A minibinder against a MutT/nudix family protein

A glutamate on a helix near the target's C-terminus stood out at this site, an acidic side chain flanked by a cysteine and leucines. Just before that helix ran a loop carrying two consecutive prolines. The target was a MutT/nudix family protein from the Terrabacteria group, possibly a single domain of it. All structures and binding effects described here were computed, and none were measured.

Target sequence: MEYIKWLRGKVGQDYVILNFAGAIIQDKLGRLLLQKRGDNHQWGFPGGCIEIGESAEETVIREVKEETGFDININGMIGVYSKYFHEYPNGDKAQTICVFFDCSLIGGEMKIDQSETLELEFFDIEQIPPLFHQQHCDALEDFLNNKRGVYR

Starting binder: SIEPFEGKSIKDFIKEGQKKSGAFKKLSKETQEKIRKMAKAYGLDKKEAEGAFNFVASLSPKEREDFLEFLRKYNWQYLIFFWRLIRVLERQ

Co-folded model of the target and the binder:
């Protein structure tokens, strides 16, 4: 967030490469946490941009806490998803690189930040709704197939 | 290979499945309803859900792998839906 704002101040809305960390979070019932985006009413996994000075691990823990109120344990890395493109509602364009982590819910209280997130919900794996971006779909399929160390 | 699927839409595959019978109706009523509920989230009605399931049921195991690869390349929005249907088949 702060890094993206700083970068856009220097380069405008041209394509840039942004690095993200994302979390596939499973609760004790085996359900997955998704957030519904305010801009398109579509679901996706929590996560966010890696800030200067953070590792991907630090990023995903911080972003999940900020966006959802939850605390997580990282069970391992699913993979790196690096050739995906996104055009944001404000006209910004990015190639996104995301490190996805396999995570367990360990605590915290659900907190919805209505400015960016409309809903937070745990979904049974058999009822997962359409996701907003291919990057998240590809990571989910790899997770469900128990793949680790994925490079895409 | 994904070549047999190229140039066809999701609706084309569902229509192919609608010409088939038996596989969806052999599922428990509970499983049928879960599939219909998930299909509704993808904008598919009850007959389309049944057709989608019958379509993947008509594919060999190798063709199912190729179909998922086709979806990743050309129809990623439906990838998880069809992945789920194939998992239901593999448990039968």
């Amino acid at each position: 967030m702060e890094y993206i704002k700083w970068l856009r101040g220097k380069v405008g809305q041209d394509y840039v490469i942004l690095n993200f960390a994302g979390a596939i979070i499973q609760d004790k019932l085996g359900r997955l946490l998704l957030q519904k985006r305010g801009d398109n009413h579509q679901w996706g996994f929590p996560g966010g941009c890696i800030e200067i000075g953070e590792s991907a691990e630090e990023t995903v823990i911080r972003e999940v806490k900020e966006e959802t109120g939850f605390d997580i344990n990282i069970n391992g890395m699913i993979g790196v998803y690096s050739k995906y493109f996104h055009e944001y509602p404000n006209g910004d364009k990015a190639q996104t690189i995301c490190v996805f982590f396999d995570c367990s819910l360990i605590g915290g209280e659900m907190k919805i930040d209505q400015s960016e997130t409309l809903e937070l919900e745990f979904f049974d794996i058999e009822q997962i709704p359409p996701l907003f971006h291919q990057q998240h779909c590809d990571a989910l399929e790899d997770f469900l197939n128990n793949k680790r160390g994925v490079y895409r | 290979s994904i070549e047999p699927f190229e140039g066809k839409s999701i609706k084309d595959f569902i229509k192919e499945g609608q010409k088939k019978s038996g596989a969806f109706k052999k599922l428990s009523k509970e499983t049928q309803e879960k599939i219909r509920k998930m299909a509704k989230a993808y904008g598919l009605d009850k007959k389309e859900a049944e057709g989608a399931f019958n379509f993947v049921a008509s594919l060999s195991p190798k063709e199912r792998e190729d179909f998922l690869e086709f979806l990743r390349k050309y129809n990623w929005q439906y990838l998880i839906f069809f992945w789920r249907l194939i998992r239901v088949l593999e448990r039968q």

The binder had 92 residues, so every residue numbered above 92 below belongs to the target. Each step made one mutation in the parent, the best design up to that point.

The first step put tyrosine in place of Met38, which lay on the binder's second helix and only grazed Glu126, Gln127 and Ile128. Predicted engagement with the target faded sharply, and the parent was kept. The variant could not be placed with confidence, perhaps because a rigid ring did not fit where flexible methionine had.

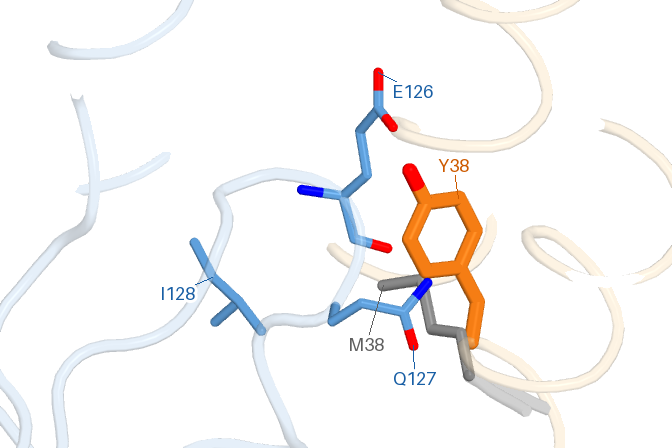
Tyrosine in place of Met38, laid onto the parent's pose near Glu126, Gln127 and Ile128, with the old side chain gray, the new one orange and target residues blue. These views use one predicted model apiece and draw its polar contacts as dashes; the discussion ignores those that don't recur across predictions.

Next came glutamate in place of Thr31, a second-helix residue with no lasting target contact. Predicted binding went up greatly, and this variant became the parent. Glu31 made no steady contact either, although the binder's Ile80 now packed against Ile128. The effect may have been indirect, and the contacts did not explain its size.

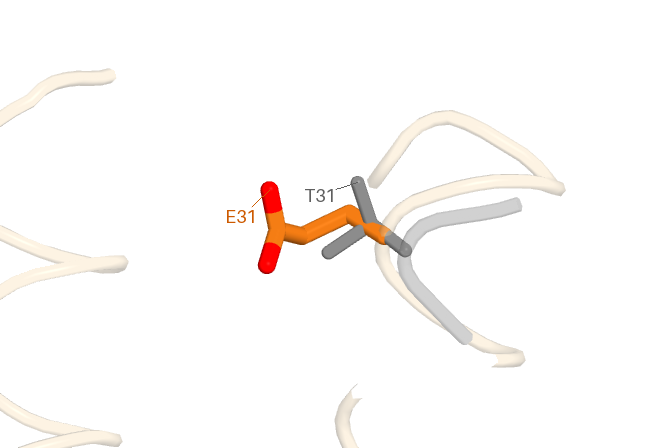
Glutamate in place of Thr31, with no target residue near enough to draw.

Valine was then tried in place of Ile80, which reached from the fifth helix to Ile128, Leu140 and Glu141. Following this mutation, the modelled complex was far less stable, and Ile80 stayed. No reliable pose emerged. Valine is one carbon shorter and may have left this largely hydrophobic patch underfilled.

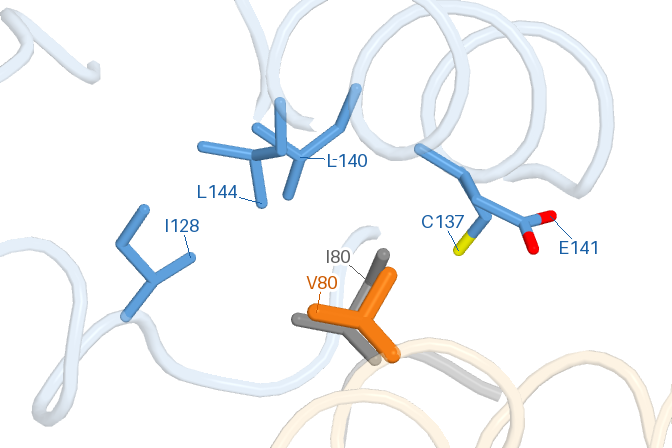
Valine in place of Ile80, among Ile128, Cys137, Leu140, Glu141 and Leu144.

The next step put tyrosine in place of Arg84, a fifth-helix residue that lay against Glu126 and formed a salt bridge with it. With tyrosine included, the binder was predicted to outbind the parent, and the mutation was carried forward. Tyr84 still packed on Glu126, and the binder's Met38 now did too. Better packing may have outweighed the lost bridge, especially as the binder's Lys34 also paired with that glutamate.

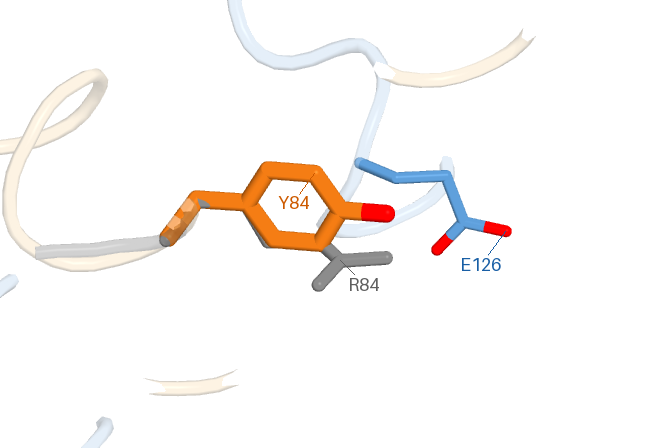
Tyrosine in place of Arg84, beside Glu126.

Arginine in place of Lys34 altered the second-helix residue that packed on Glu126 and paired with its charge. The mutation appeared inconsequential for predicted binding and was not kept. Arg34 retained the packing but traded the salt bridge for a backbone hydrogen bond with Gln127, while Met38 gained contact with Ile128. These changes plausibly cancelled out.

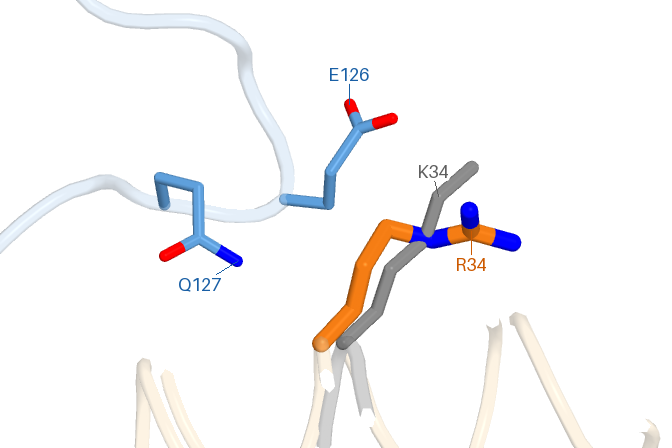
Arginine in place of Lys34, near Glu126 and Gln127.

Phenylalanine in place of Tyr42 followed. This second-helix tyrosine rested on Pro129 and Pro130 and hydrogen-bonded to the backbone of Ile128. The variant's predicted engagement faded, so tyrosine remained. Phe42 still covered the prolines but had no hydroxyl for the hydrogen bond, the likely source of the loss.

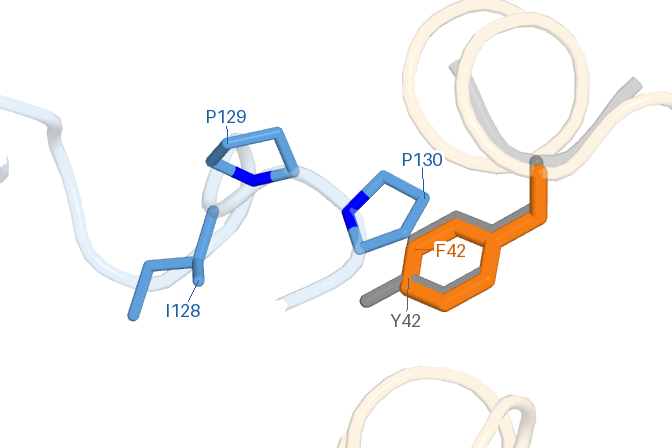
Phenylalanine in place of Tyr42, against Ile128, Pro129 and Pro130.

On the fourth helix, tryptophan went in place of Arg72, which made a salt bridge with Glu141 and a backbone hydrogen bond with Gln134. Computed binding went down steeply, and the parent stood. Trp72 kept the Gln134 bond and added one to Asp138, but the salt bridge disappeared, as did Tyr42's bond to Ile128. A neutral ring seemed a poor substitute for a positive charge beside these acids.

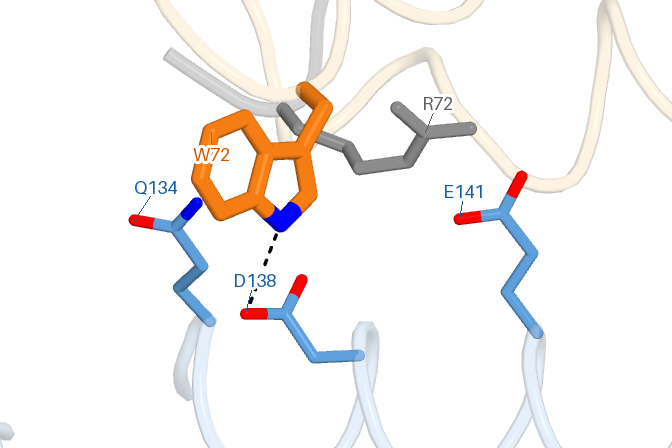
Tryptophan in place of Arg72, near Gln134, Asp138 and Glu141.

Another step put glutamate in place of Ile80, the residue packed against Ile128, Leu140 and Glu141. The predicted complex was much less stable, and the mutation was dropped. The binder found no convincing position. Burying a carboxylate among hydrophobic residues, next to the like charge of Glu141, was probably costly.

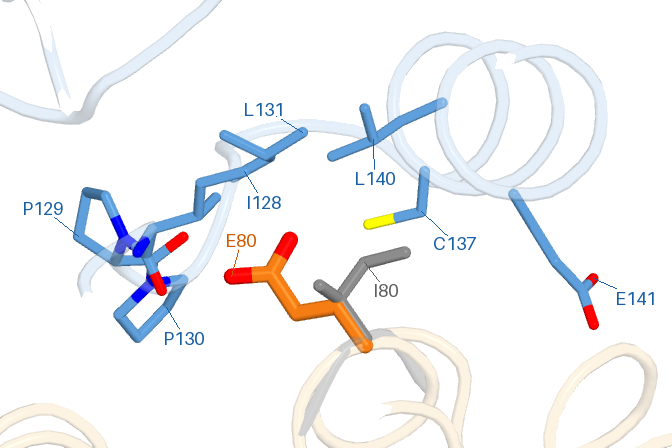
Glutamate in place of Ile80, laid onto the parent's pose near Ile128, Pro129, Pro130, Leu131, Cys137, Leu140 and Glu141.

Arginine was tried in place of Tyr42, with its proline packing and its bond to the Ile128 backbone. Carrying arginine, the binder was expected to underperform the parent, which was retained. Arg42 hydrogen-bonded to the backbones of Ile128 and Pro129 and packed on Pro130, but no longer on Pro129. Taken with the phenylalanine result, this suggested that the loop favored a ring and a hydrogen-bond donor together.

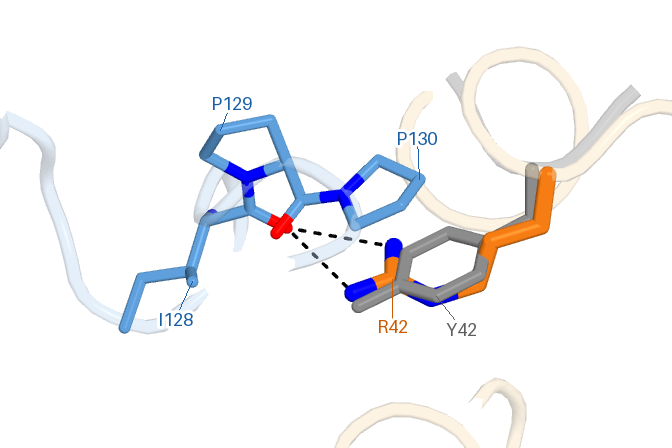
Arginine in place of Tyr42, beside Ile128, Pro129 and Pro130.

Then came arginine in place of Trp83, a fifth-helix residue that covered Glu141 and Leu144 and hydrogen-bonded to Asn145. It appeared detrimental to predicted binding and was set aside. Arg83 packed on Glu141 and formed a salt bridge there, but lost Leu144 and Asn145. The binder's Arg72 switched from Glu141 to Asp138 and Asp142, close to the like-charged Arg152, and Lys34 and Met38 stopped packing on Glu126. The new charge pairs apparently could not repay the lost packing.

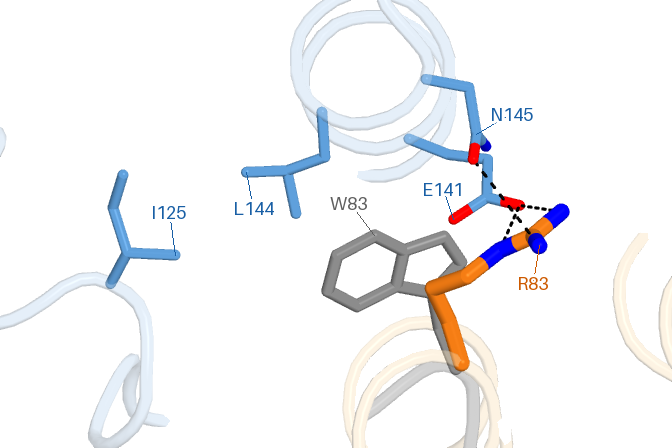
Arginine in place of Trp83, near Ile125, Glu141, Leu144 and Asn145.

Phenylalanine in place of Leu68 changed a fourth-helix residue that just brushed Glu141. Predicted engagement held steady, and the parent was unchanged. Phe68 remained as peripheral as the leucine, which probably explained the result. Elsewhere, Met38 picked up Ile128, and Trp83 exchanged its packing on Glu141 for Ile125.

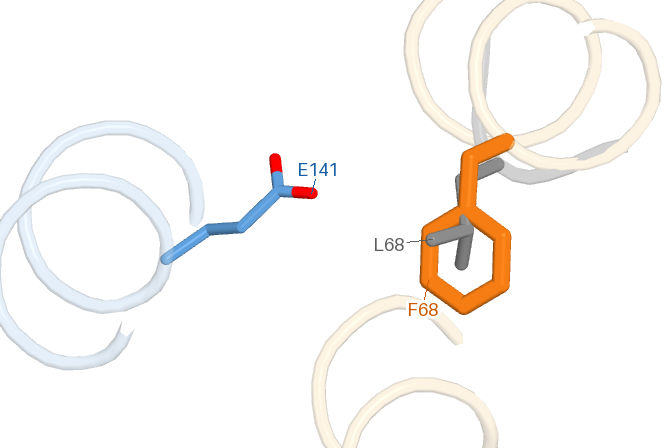
Phenylalanine in place of Leu68, near Glu141.

Leucine was then put in place of Arg72, the partner of Glu141 and Gln134. Predicted binding went down by a wide margin, so arginine stayed. The backbone bond with Gln134 survived, but the salt bridge did not. As with tryptophan, an uncharged, bulky group seemed ill suited to this acidic surface.

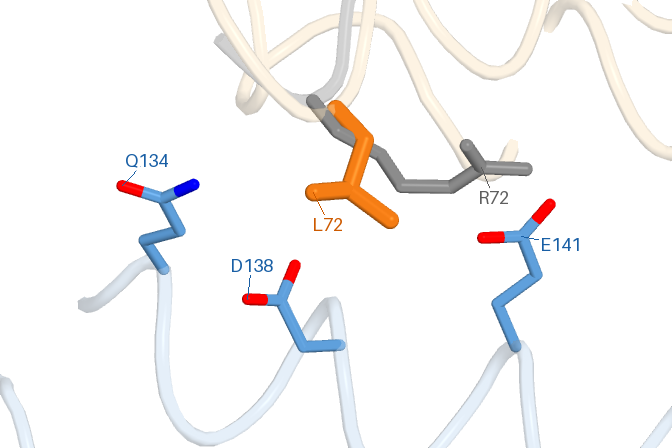
Leucine in place of Arg72, near Gln134, Asp138 and Glu141.

The following step put arginine in place of Leu79, which packed from the fifth helix onto Cys137 and Glu141. The modelled complex was far less stable, and the mutation was discarded. Arg79 packed on Glu141 and formed salt bridges with it and Asp138, but left Cys137. Tyr42 also lost its bond to Ile128, and Arg72 came close to the target's Arg152. Lost hydrophobic contact and crowded positive charges may have outweighed the bridges.

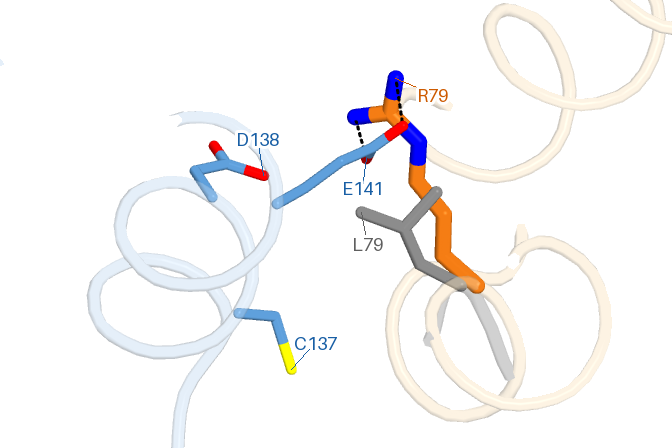
Arginine in place of Leu79, near Cys137, Asp138 and Glu141.

Phenylalanine went in place of Ile80, in its seat against Ile128, Leu140 and Glu141. With it, the binder was predicted to fall far short of the parent, which was kept. Phe80 touched Ile128, Leu140 and Leu144, but Tyr42 lost its hold on Ile128 and Pro129, and Leu79 came off Cys137. The ring probably pushed its neighbors away. With smaller and charged residues also faring badly, the position seemed to need a close hydrophobic fit.

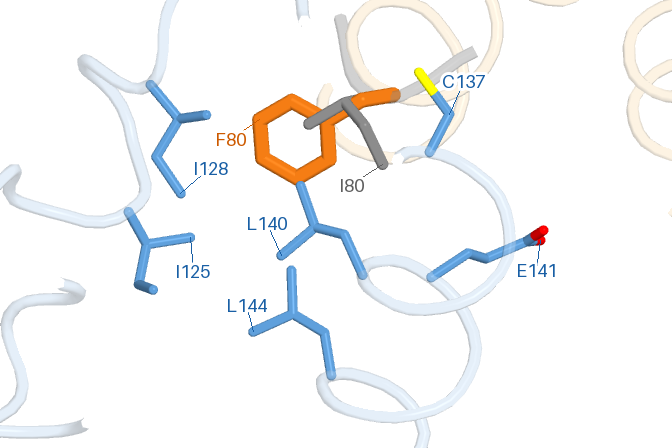
Phenylalanine in place of Ile80, among Ile125, Ile128, Cys137, Leu140, Glu141 and Leu144.

Leucine in place of Trp76 replaced a fifth-helix ring that lay across Phe132, His133, Gln134 and Cys137. This appeared severely detrimental to computed binding, and tryptophan was retained. The variant had no dependable pose, probably because leucine could not span the surface that the indole had covered.

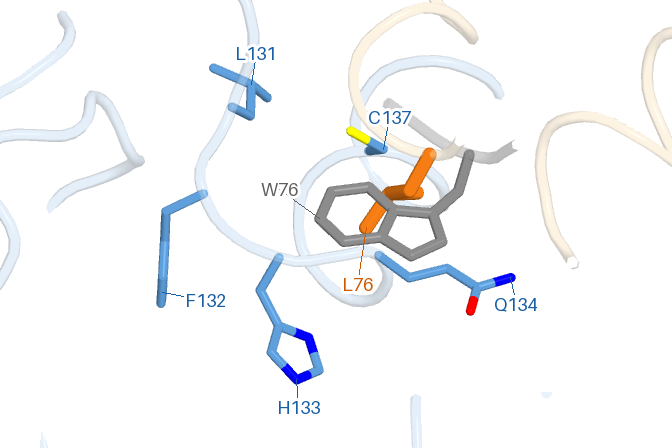
Leucine in place of Trp76, near Leu131, Phe132, His133, Gln134 and Cys137.

Alanine was tried in place of Arg72, which bridged to Glu141 and bonded to Gln134. Predicted engagement faded, though less than with leucine or tryptophan, and the parent stood. Again the backbone bond remained and the salt bridge vanished. The lost charge likely hurt each of these variants, with uncharged bulk perhaps adding a further cost.

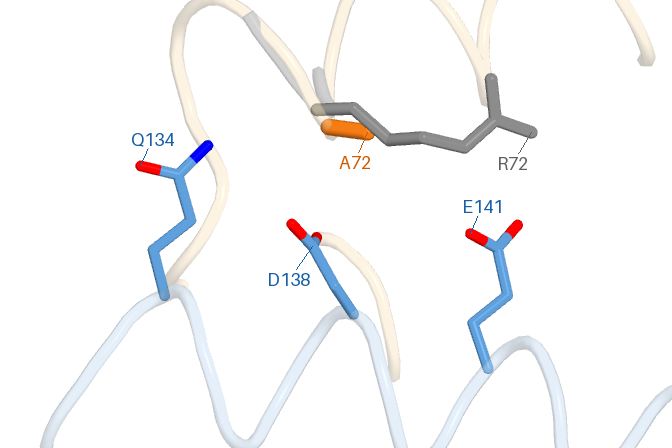
Alanine in place of Arg72, near Gln134, Asp138 and Glu141.

Leucine in place of Ala41 enlarged a second-helix residue that scarcely reached Pro129 and Pro130. Predicted binding stayed put, and the mutation was not adopted. Leu41 packed on Gln127 and Pro129, but this extra contact at the rim apparently added little.

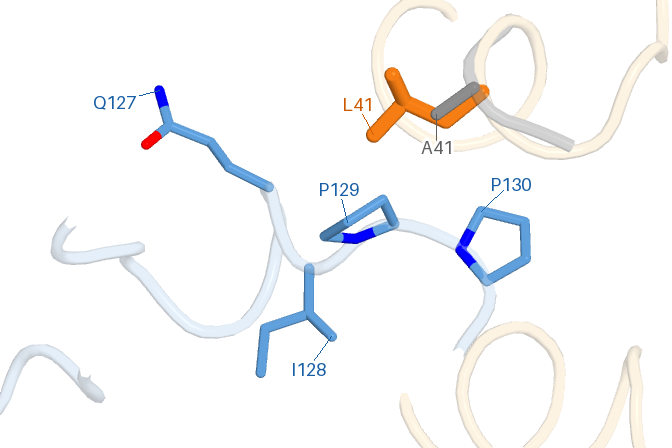
Leucine in place of Ala41, beside Gln127, Ile128, Pro129 and Pro130.

The best design carried glutamate in place of Thr31 and tyrosine in place of Arg84. It had a confidently modelled interface and was predicted to bind far better than the starting binder.

Final binder: SIEPFEGKSIKDFIKEGQKKSGAFKKLSKEEQEKIRKMAKAYGLDKKEAEGAFNFVASLSPKEREDFLEFLRKYNWQYLIFFWYLIRVLERQ

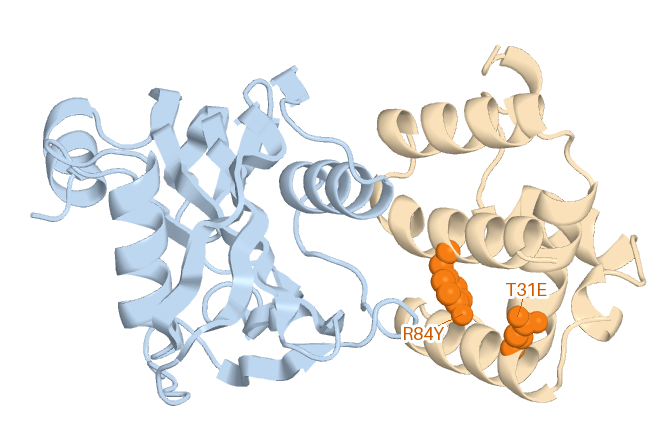
The final complex, with the target pale blue, the binder pale orange and the side chains that differ from the start as orange spheres.

The predictions favored a binder with a closely fitted hydrophobic face on its fifth helix: broad Trp76 over the target's Phe132 to Gln134 and Cys137, Leu79 on Cys137 and Glu141, Ile80 against Ile128 and Leu140, and Trp83 reaching Leu144 and Asn145. Around that face, they favored positively charged Arg72 paired with Glu141, and Tyr42 offering both ring and hydroxyl to the proline loop. Tyr84 was preferred to arginine beside Glu126, and Glu31 helped without steady target contact. Positions 34, 41 and 68 tolerated the mutations tried. The predictions argued against a bulky ring at 38, a smaller, larger or charged residue at 80, a smaller one at 76, an uncharged one at 72, and giving up packing at 79 or 83 for extra salt bridges.